# Mutating a nanobody against a halobacterial HhH-GPD protein

The surface this nanobody covered centred on the acidic end of a helix and the loop that follows it, with a cysteine at the turn and a methionine close by. It belongs to an HhH-GPD domain-containing protein from Halobacteria. Nothing here was measured: the structures were predicted, and every statement about binding was inferred from them.

The target sequence: MNSSLPFGNTSVCVNTIESLVDSEQAVSQANKGNVDQPEKRIQRFIEAIPELLDWLEDCGRSYPWRETTDPWEVYLAEILLQRTRGDAVEKIYSDVLQKFPDPDALARTSEGEIEDLVRSLGFVNHRTRTLADVGKIFTEEFNGEIPDSVEELKKPWRVGDYSARATQLFARGQPMALVDANFARVIGRILGYEMPSQPHKSDDVYALLEALTPDDPDIARSFNLAILDLGAMVCTPKNPDCQSCPVNSACDYYDSNRSGDDSSSKESPK

The starting nanobody: DVQLQESGGGLVQAGGSLRLSCAASGSFSSFAKTGWWRQAPGKEREFVARITKEGITRLADSVKGRFTISIDSAENTLALQMNRLKPEDTAVYYCFANKNNMYWGQGTQVTVSS

The two are predicted to dock like this:
């Protein structure tokens, strides 16, 4: 039976997560976001991580860029994913990899040819310019190879922290925090953390998510993919499906919206 | 937009069998994962089973050995064969499918009487 190995030894799994997460720092950072009862909230979240990982395995999305550890292939996926849907990128990803197997291939390709290949994704002028700049910089400054550090990965035009960190995490196994609108929304709702208007620019938000990210390559990868998929499919911006959320038992948002006071959900006398 | 519709629910005696089906407005081969969740009265919705487009299955421990999940590509239906049913299996059963979004059916009632 292919599923005979138990993820269901949850007490052992919880203890493993507890040993990999910086709970003291997570509580300290939660206070900065005005989390109510931060020690209890952080502990409940940590205890829910095994269920979150099981949910990813059972219900998570599948994409070809999740099946590779090649940093170049992951980096290209992250650029293609900027301001577009995963299903749109999936349709062209194999063609992009065949056309651009390395930075030198990209540098030798005209902007017109790059544009034609990525046109279906929209954001075409920015995406084309970014790809052309990647080819140029990695060829001229990094010997035609993808560089090793976040700072070097961010050198091309409009490549930011998220894309660079995602490359290091997913391809190179570096347990790094990812911060975007989805991560901020999901984590903010679960913890009751008051997110700033631009979470991806907040050192405090990065420190929170770094403290919560389990310090193991495979677990960190799965944790981050699970938060992404939760935000995309369950904990959506409007009308989140909290009843199907694997971590609703640890969630401040769910607790608050299940109040026994149903005046907001009942017909008022009029 | 994807529409899912369950069928095959009903009343059955303990120890009996039911076969649930789910039809989709689109092809099941276009979804990464499809499967079943259930919700008993007064309880949270819980995972039952899922199958990937490659045919890899996973079932909840509570139903292993009793339930089987399959896709009939020719009929474009997802099925859940439920054998040796117990009163604890009484619930509304929901079909799900995912790609970029998670889609749910309206649910079908399964009642297992003692």
């Amino acid at each position: 039976m292919n599923s005979s190995l138990p993820f269901g030894n949850t007490s052992v799994c919880v203890n493993t997560i507890e040993s990999l997460v910086d709970s003291e720092q997570a509580v300290s950072q939660a206070n900065k976001g005005n989390v109510d009862q931060p020690e209890k909230r952080i502990q409940r979240f940590i205890e829910a991580i095994p269920e979150l990982l099981d949910w990813l395995e059972d219900c998570g999305r599948s994409y070809p860029w999740r099946e590779t550890t090649d940093p170049w292939e992951v980096y290209l996926a992250e650029i293609l994913l900027q301001r577009t849907r995963g299903d749109a990128v999936e349709k062209i990803y194999s063609d992009v990899l065949q056309k651009f197997p390395d930075p030198d291939a990209l540098a030798r390709t005209s902007e017109g040819e790059i544009e034609d290949l990525v046109r279906s994704l929209g954001f075409v002028n920015h995406r084309t310019r970014t790809l052309a700049d990647v080819g140029k910089i990695f060829t001229e400054e990094f010997n035609g190879e993808i560089p090793d550090s976040v700072e070097e990965l961010k050198k091309p035009w409009r490549v930011g922290d998220y894309s660079a960190r995602a490359t290091q995490l997913f391809a190179r196994g570096q347990p790094m925090a990812l911060v975007d609108a989805n991560f901020a929304r999901v984590i903010g709702r679960i913890l009751g953390y008051e997110m700033p208007s631009q979470p991806h620019k907040s050192d405090d938000v990065y420190a929170l998510l770094e403290a919560l990210t389990p310090d193991d390559p495979d677990i960190a990868r799965s944790f981050n993919l699970a938060i992404l998929d939760l935000g995309a499919m369950v904990c959506t911006p409007k009308n989140p499906d909290c009843q199907s959320c694997p971590v609703n038992s640890a969630c401040d948002y769910y607790d608050s919206n299940r109040s026994g006071d149903d005046s907001s959900s009942k017909e008022s006398p009029k | 937009d994807v529409q899912l519709q369950e069928s095959g629910g009903g009343l059955v005696q303990a120890g009996g069998s039911l076969r649930l089906s789910c039809a989709a407005s689109g092809s099941f081969s276009s979804f990464a994962k499809t499967g079943w969740w259930r919700q008993a009265p007064g309880k949270e919705r819980e995972f039952v089973a899922r199958i990937t487009k490659e045919g890899i299955t996973r079932l909840a421990d509570s139903v292993k050995g009793r339930f089987t999940i399959s896709i009939d590509s020719a009929e474009n239906t997802l099925a859940l064969q439920m054998n040796r049913l117990k009163p604890e299996d009484t619930a509304v059963y929901y079909c799900f499918a995912n790609k970029n979004n998670m889609y749910w059916g309206q649910g079908t009632q399964v009642t297992v009487s003692s």

Residues are numbered sequentially along each chain, without an antibody numbering scheme. At the start, the binder's K33, R50 and R58 faced the target's E57, D58 and the backbone around them, while the binder's W37, F96 and M102 lay against target C59. A script chose the mutations, all in the binder, and each mutant was built on and compared with the baseline, the best design up to that point.

1. R58K ranked worse than the starting design. In CDR2, R58 had packed against the target's D58 and formed a salt bridge with it. Lysine kept the charge, yet the mutant could not be placed on the target with confidence. Arginine's flat guanidinium group can meet a carboxylate in ways a single amine cannot, so shape may have mattered as well as charge.

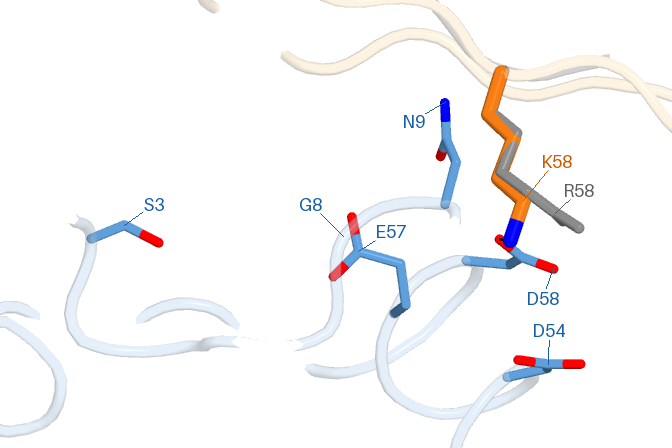
R58K near target D54, E57 and D58, with the old side chain in gray, the new one in orange and target residues in blue. Each close-up shows one of several predicted models, with close polar atoms joined by dashes; the discussion ignores those that don't recur across predictions.

2. R58Y with N100D also lowered predicted affinity, and the binding mode was uncertain. Tyrosine could not replace the salt bridge to target D58. In CDR3, N100 had hydrogen-bonded to target D87, where an aspartate would bring like charges together. Either mutation could have been responsible.

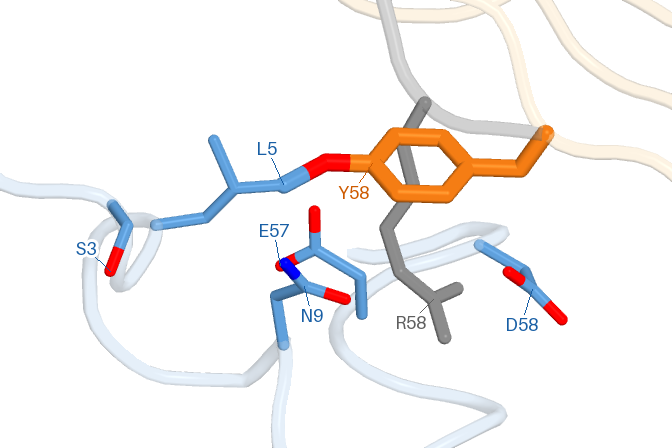
R58Y with target E57 and D58 nearby.

3. N101I left the ranking about where it was. This CDR3 asparagine had only grazed the target's A232 and M233, so there was probably little to lose. The mutant had no reliable placement from which to read new contacts, and the starting design remained the baseline.

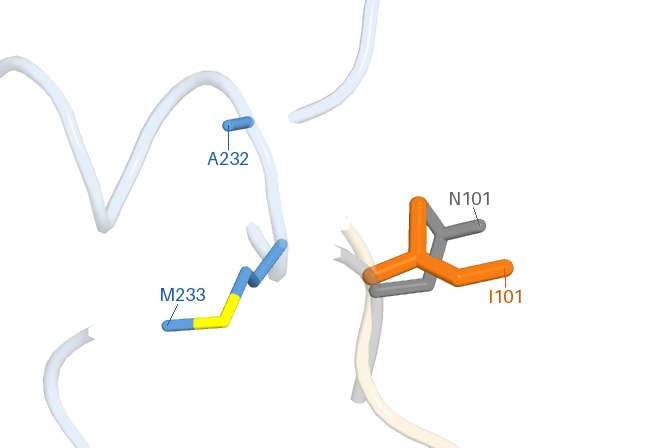
N101I beside target A232 and M233.

4. N100H with N101E ranked better and became the baseline. Where N100 had reached only target D87, the larger histidine ring packed against Y63, D87 and E90 and hydrogen-bonded to E90. E101 merely brushed target M233. Elsewhere, the binder's R50 gained a salt bridge to target D58 and its K99 a backbone hydrogen bond with target S62, while W104 lost its packing on target S244. The contacts pointed to histidine as the likelier contributor, but neither mutation was tested alone.

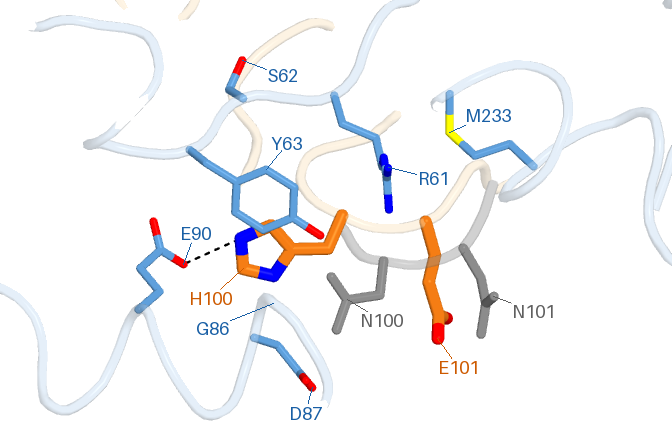
N100H and N101E among target Y63, D87, E90 and M233.

5. With R58Y and K99Y, predicted affinity fell sharply. The pair removed the positive charges that had met the target's D58 and E90, and no dependable model of the complex emerged. Losing salt bridges in both CDR2 and CDR3 was a plausible cause, though the share of each was unclear.

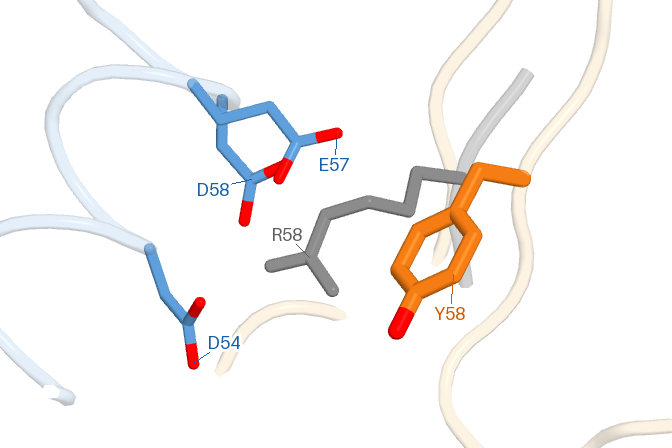
R58Y near target D54, E57 and D58.

6. N98V ranked far better and was carried forward. The CDR3 asparagine had hydrogen-bonded to the backbone of target C59. Valine gave that up and packed against the target's C59, R61 and M233. Cysteine, methionine and the stem of an arginine all offer nonpolar surface, which apparently suited a compact hydrophobic side chain more than an amide that is costly to pull out of water.

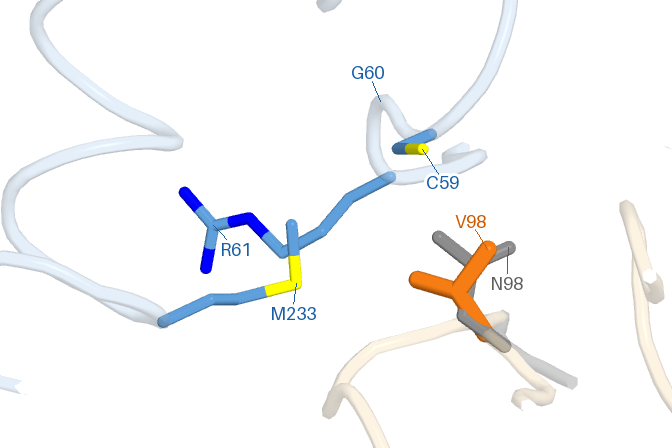
N98V with target C59, G60, R61 and M233.

7. K33R with R58S gave lower predicted affinity. In CDR1, K33 had hydrogen-bonded to the backbone of the target's L56, E57 and G60, where exposed carbonyls at a helix end welcome a positive charge. Arginine kept the bonds to E57 and G60 and also reached target F7 and S62. However, the binder's S58 made only a hydrogen bond to target D58 in place of a salt bridge, and its K99 lost hold of target S62 and E90. Those losses may have outweighed the new contacts.

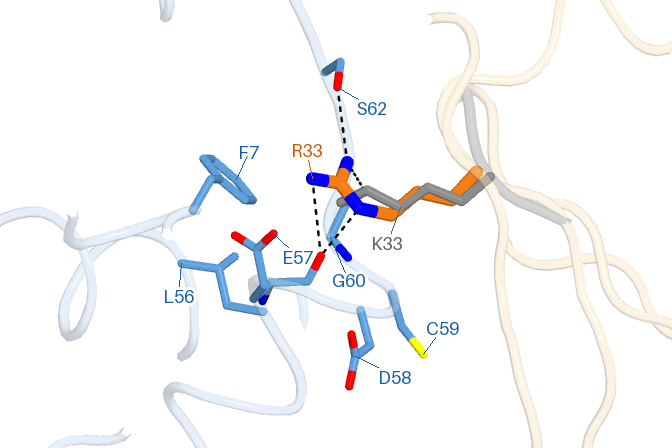
K33R with target F7, L56 through G60, and S62.

8. K33R paired with M102K ranked worse too. Arginine again bonded to the backbone of target E57 and G60 but not L56. In CDR3, M102 had packed against the target's C59 and M233, and lysine kept only M233 while bringing a charge to a nonpolar patch. That looked unfavorable, but K33R was never tried alone, so the blame could not be divided.

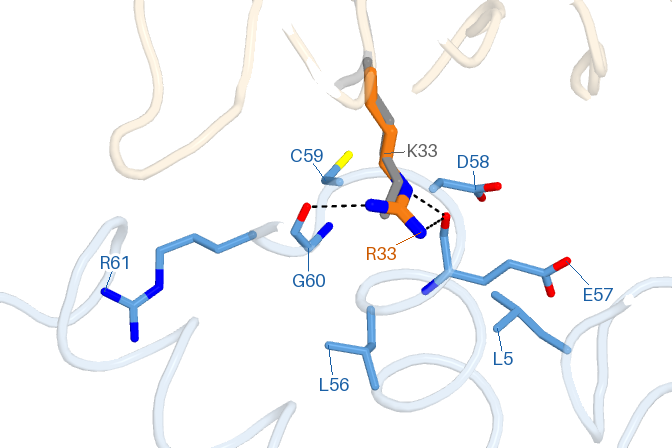
K33R beside the target stretch from L56 to R61.

9. F96G with K99M ranked far below the baseline, and its position on the target was unresolved. Glycine removed the ring that had rested on target C59, and methionine could not form a salt bridge with target E90. Lost packing, a lost charge pair or a more flexible CDR3 could each have contributed.

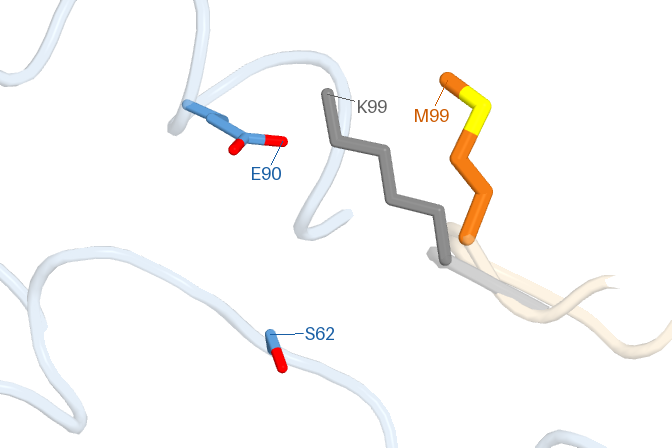
K99M near target S62 and E90.

10. K33P lowered predicted affinity. Proline still touched target C59 but had no donor for the backbone hydrogen bonds that lysine had made. The binder's H100 gained a hydrogen bond to target Y63, but V98 came off target C59 and K99 lost target S62 and E90. The disturbance thus seemed to spread from CDR1 to CDR3.

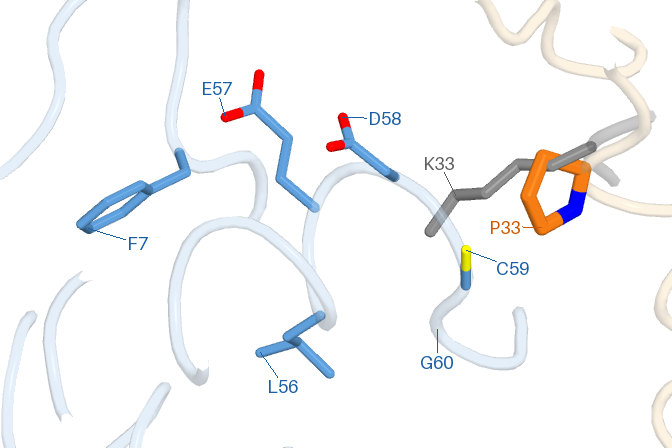
K33P with target F7 and L56 through G60.

11. T34V ranked better, making it the new baseline. Neither threonine nor valine at this CDR1 position held a steady contact with the target, so the contacts did not explain the gain. Replacing a hydroxyl with a methyl group may have improved packing inside the nanobody, next to K33.

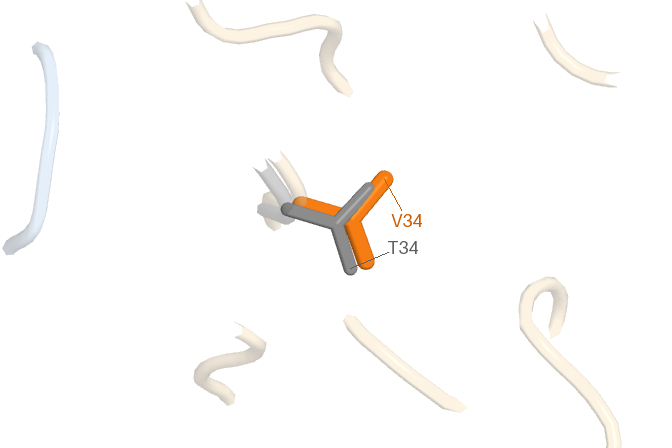
T34V, with no target residue close enough to be drawn.

12. Predicted affinity dropped with K99D. Lysine had formed a salt bridge with target E90 and a backbone hydrogen bond with target S62, whereas aspartate made only glancing contact with target R61. Repulsion from E90 was a likely factor. Framework contacts present in the baseline also vanished, those of E44 with target Y254 and of R45 with target Q243 and S244, suggesting that the whole binder had shifted.

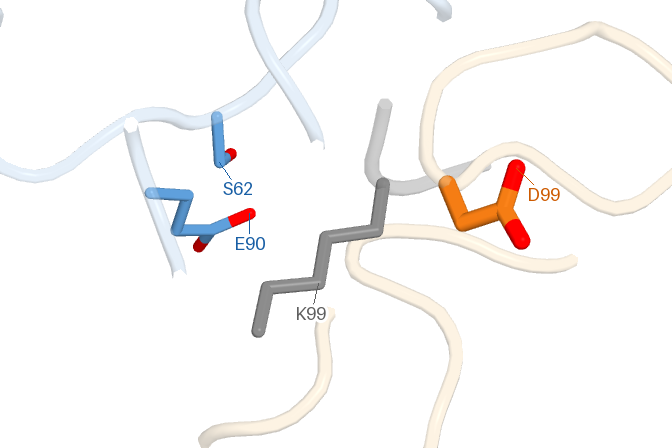
K99D near target S62 and E90.

13. K33Y ranked far worse and yielded no trustworthy binding mode. In this baseline, lysine had lain along the target's E57, D58 and C59 and hydrogen-bonded to the backbone of G60. A rigid, uncharged ring was probably a poor fit for a site that had held a slender chain with a positive tip.

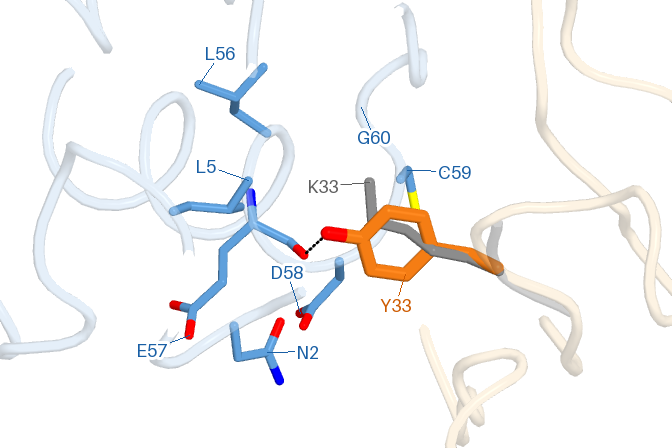
K33Y beside target L56 through G60.

14. R50H with R58G brought a large fall in predicted affinity. The binder's R50 had formed salt bridges with target E57 and D58, and its R58 had also paired with target D58. Histidine is shorter and mostly neutral, and glycine has no side chain, so CDR2 presumably lost its hold on the acidic helix end. The mutant could not be positioned with any certainty.

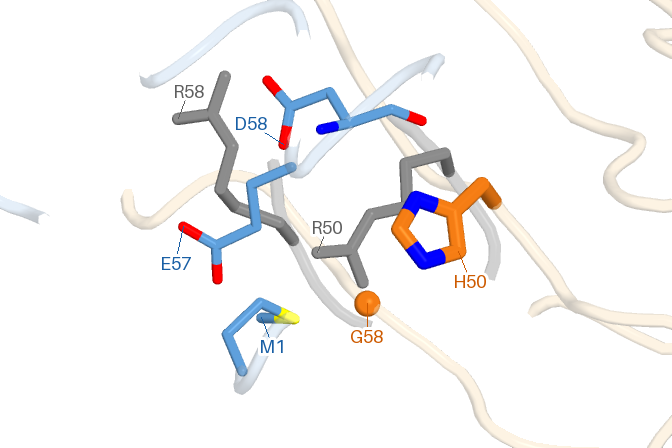
R50H and R58G near target E57 and D58.

The best design overall was mutant 11, carrying T34V, N98V, N100H and N101E. It ranked far better than the start, and its interface was predicted with confidence. In that model E101 formed a salt bridge with target R85, which had not been seen when the mutation was introduced.

The final sequence: DVQLQESGGGLVQAGGSLRLSCAASGSFSSFAKVGWWRQAPGKEREFVARITKEGITRLADSVKGRFTISIDSAENTLALQMNRLKPEDTAVYYCFAVKHEMYWGQGTQVTVSS

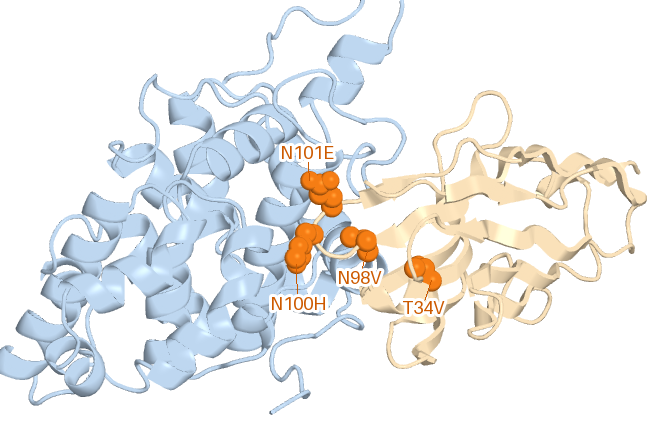
The final complex, with the target in pale blue, the binder in pale orange and side chains that differ from the start as orange spheres.

The predictions favored positive charge against this target's acidic patches: arginines at binder positions 50 and 58 for target E57 and D58, lysine at 33 for the helix end, and lysine at 99 for target E90. Around the target's C59 and M233 they favored nonpolar side chains, most clearly valine at 98, alongside the binder's W37, F96 and M102. Histidine at 100 and glutamate at 101 were favored as a pair, facing the target's Y63, R85, D87 and E90, and valine was preferred at 34 despite making no steady contact. The changes to avoid, by these predictions, were replacing R58 even with lysine, putting proline or tyrosine at 33, and reversing the charge at 99. Stripping nonpolar packing from target C59 also looked unfavorable, though it was only tested alongside other changes.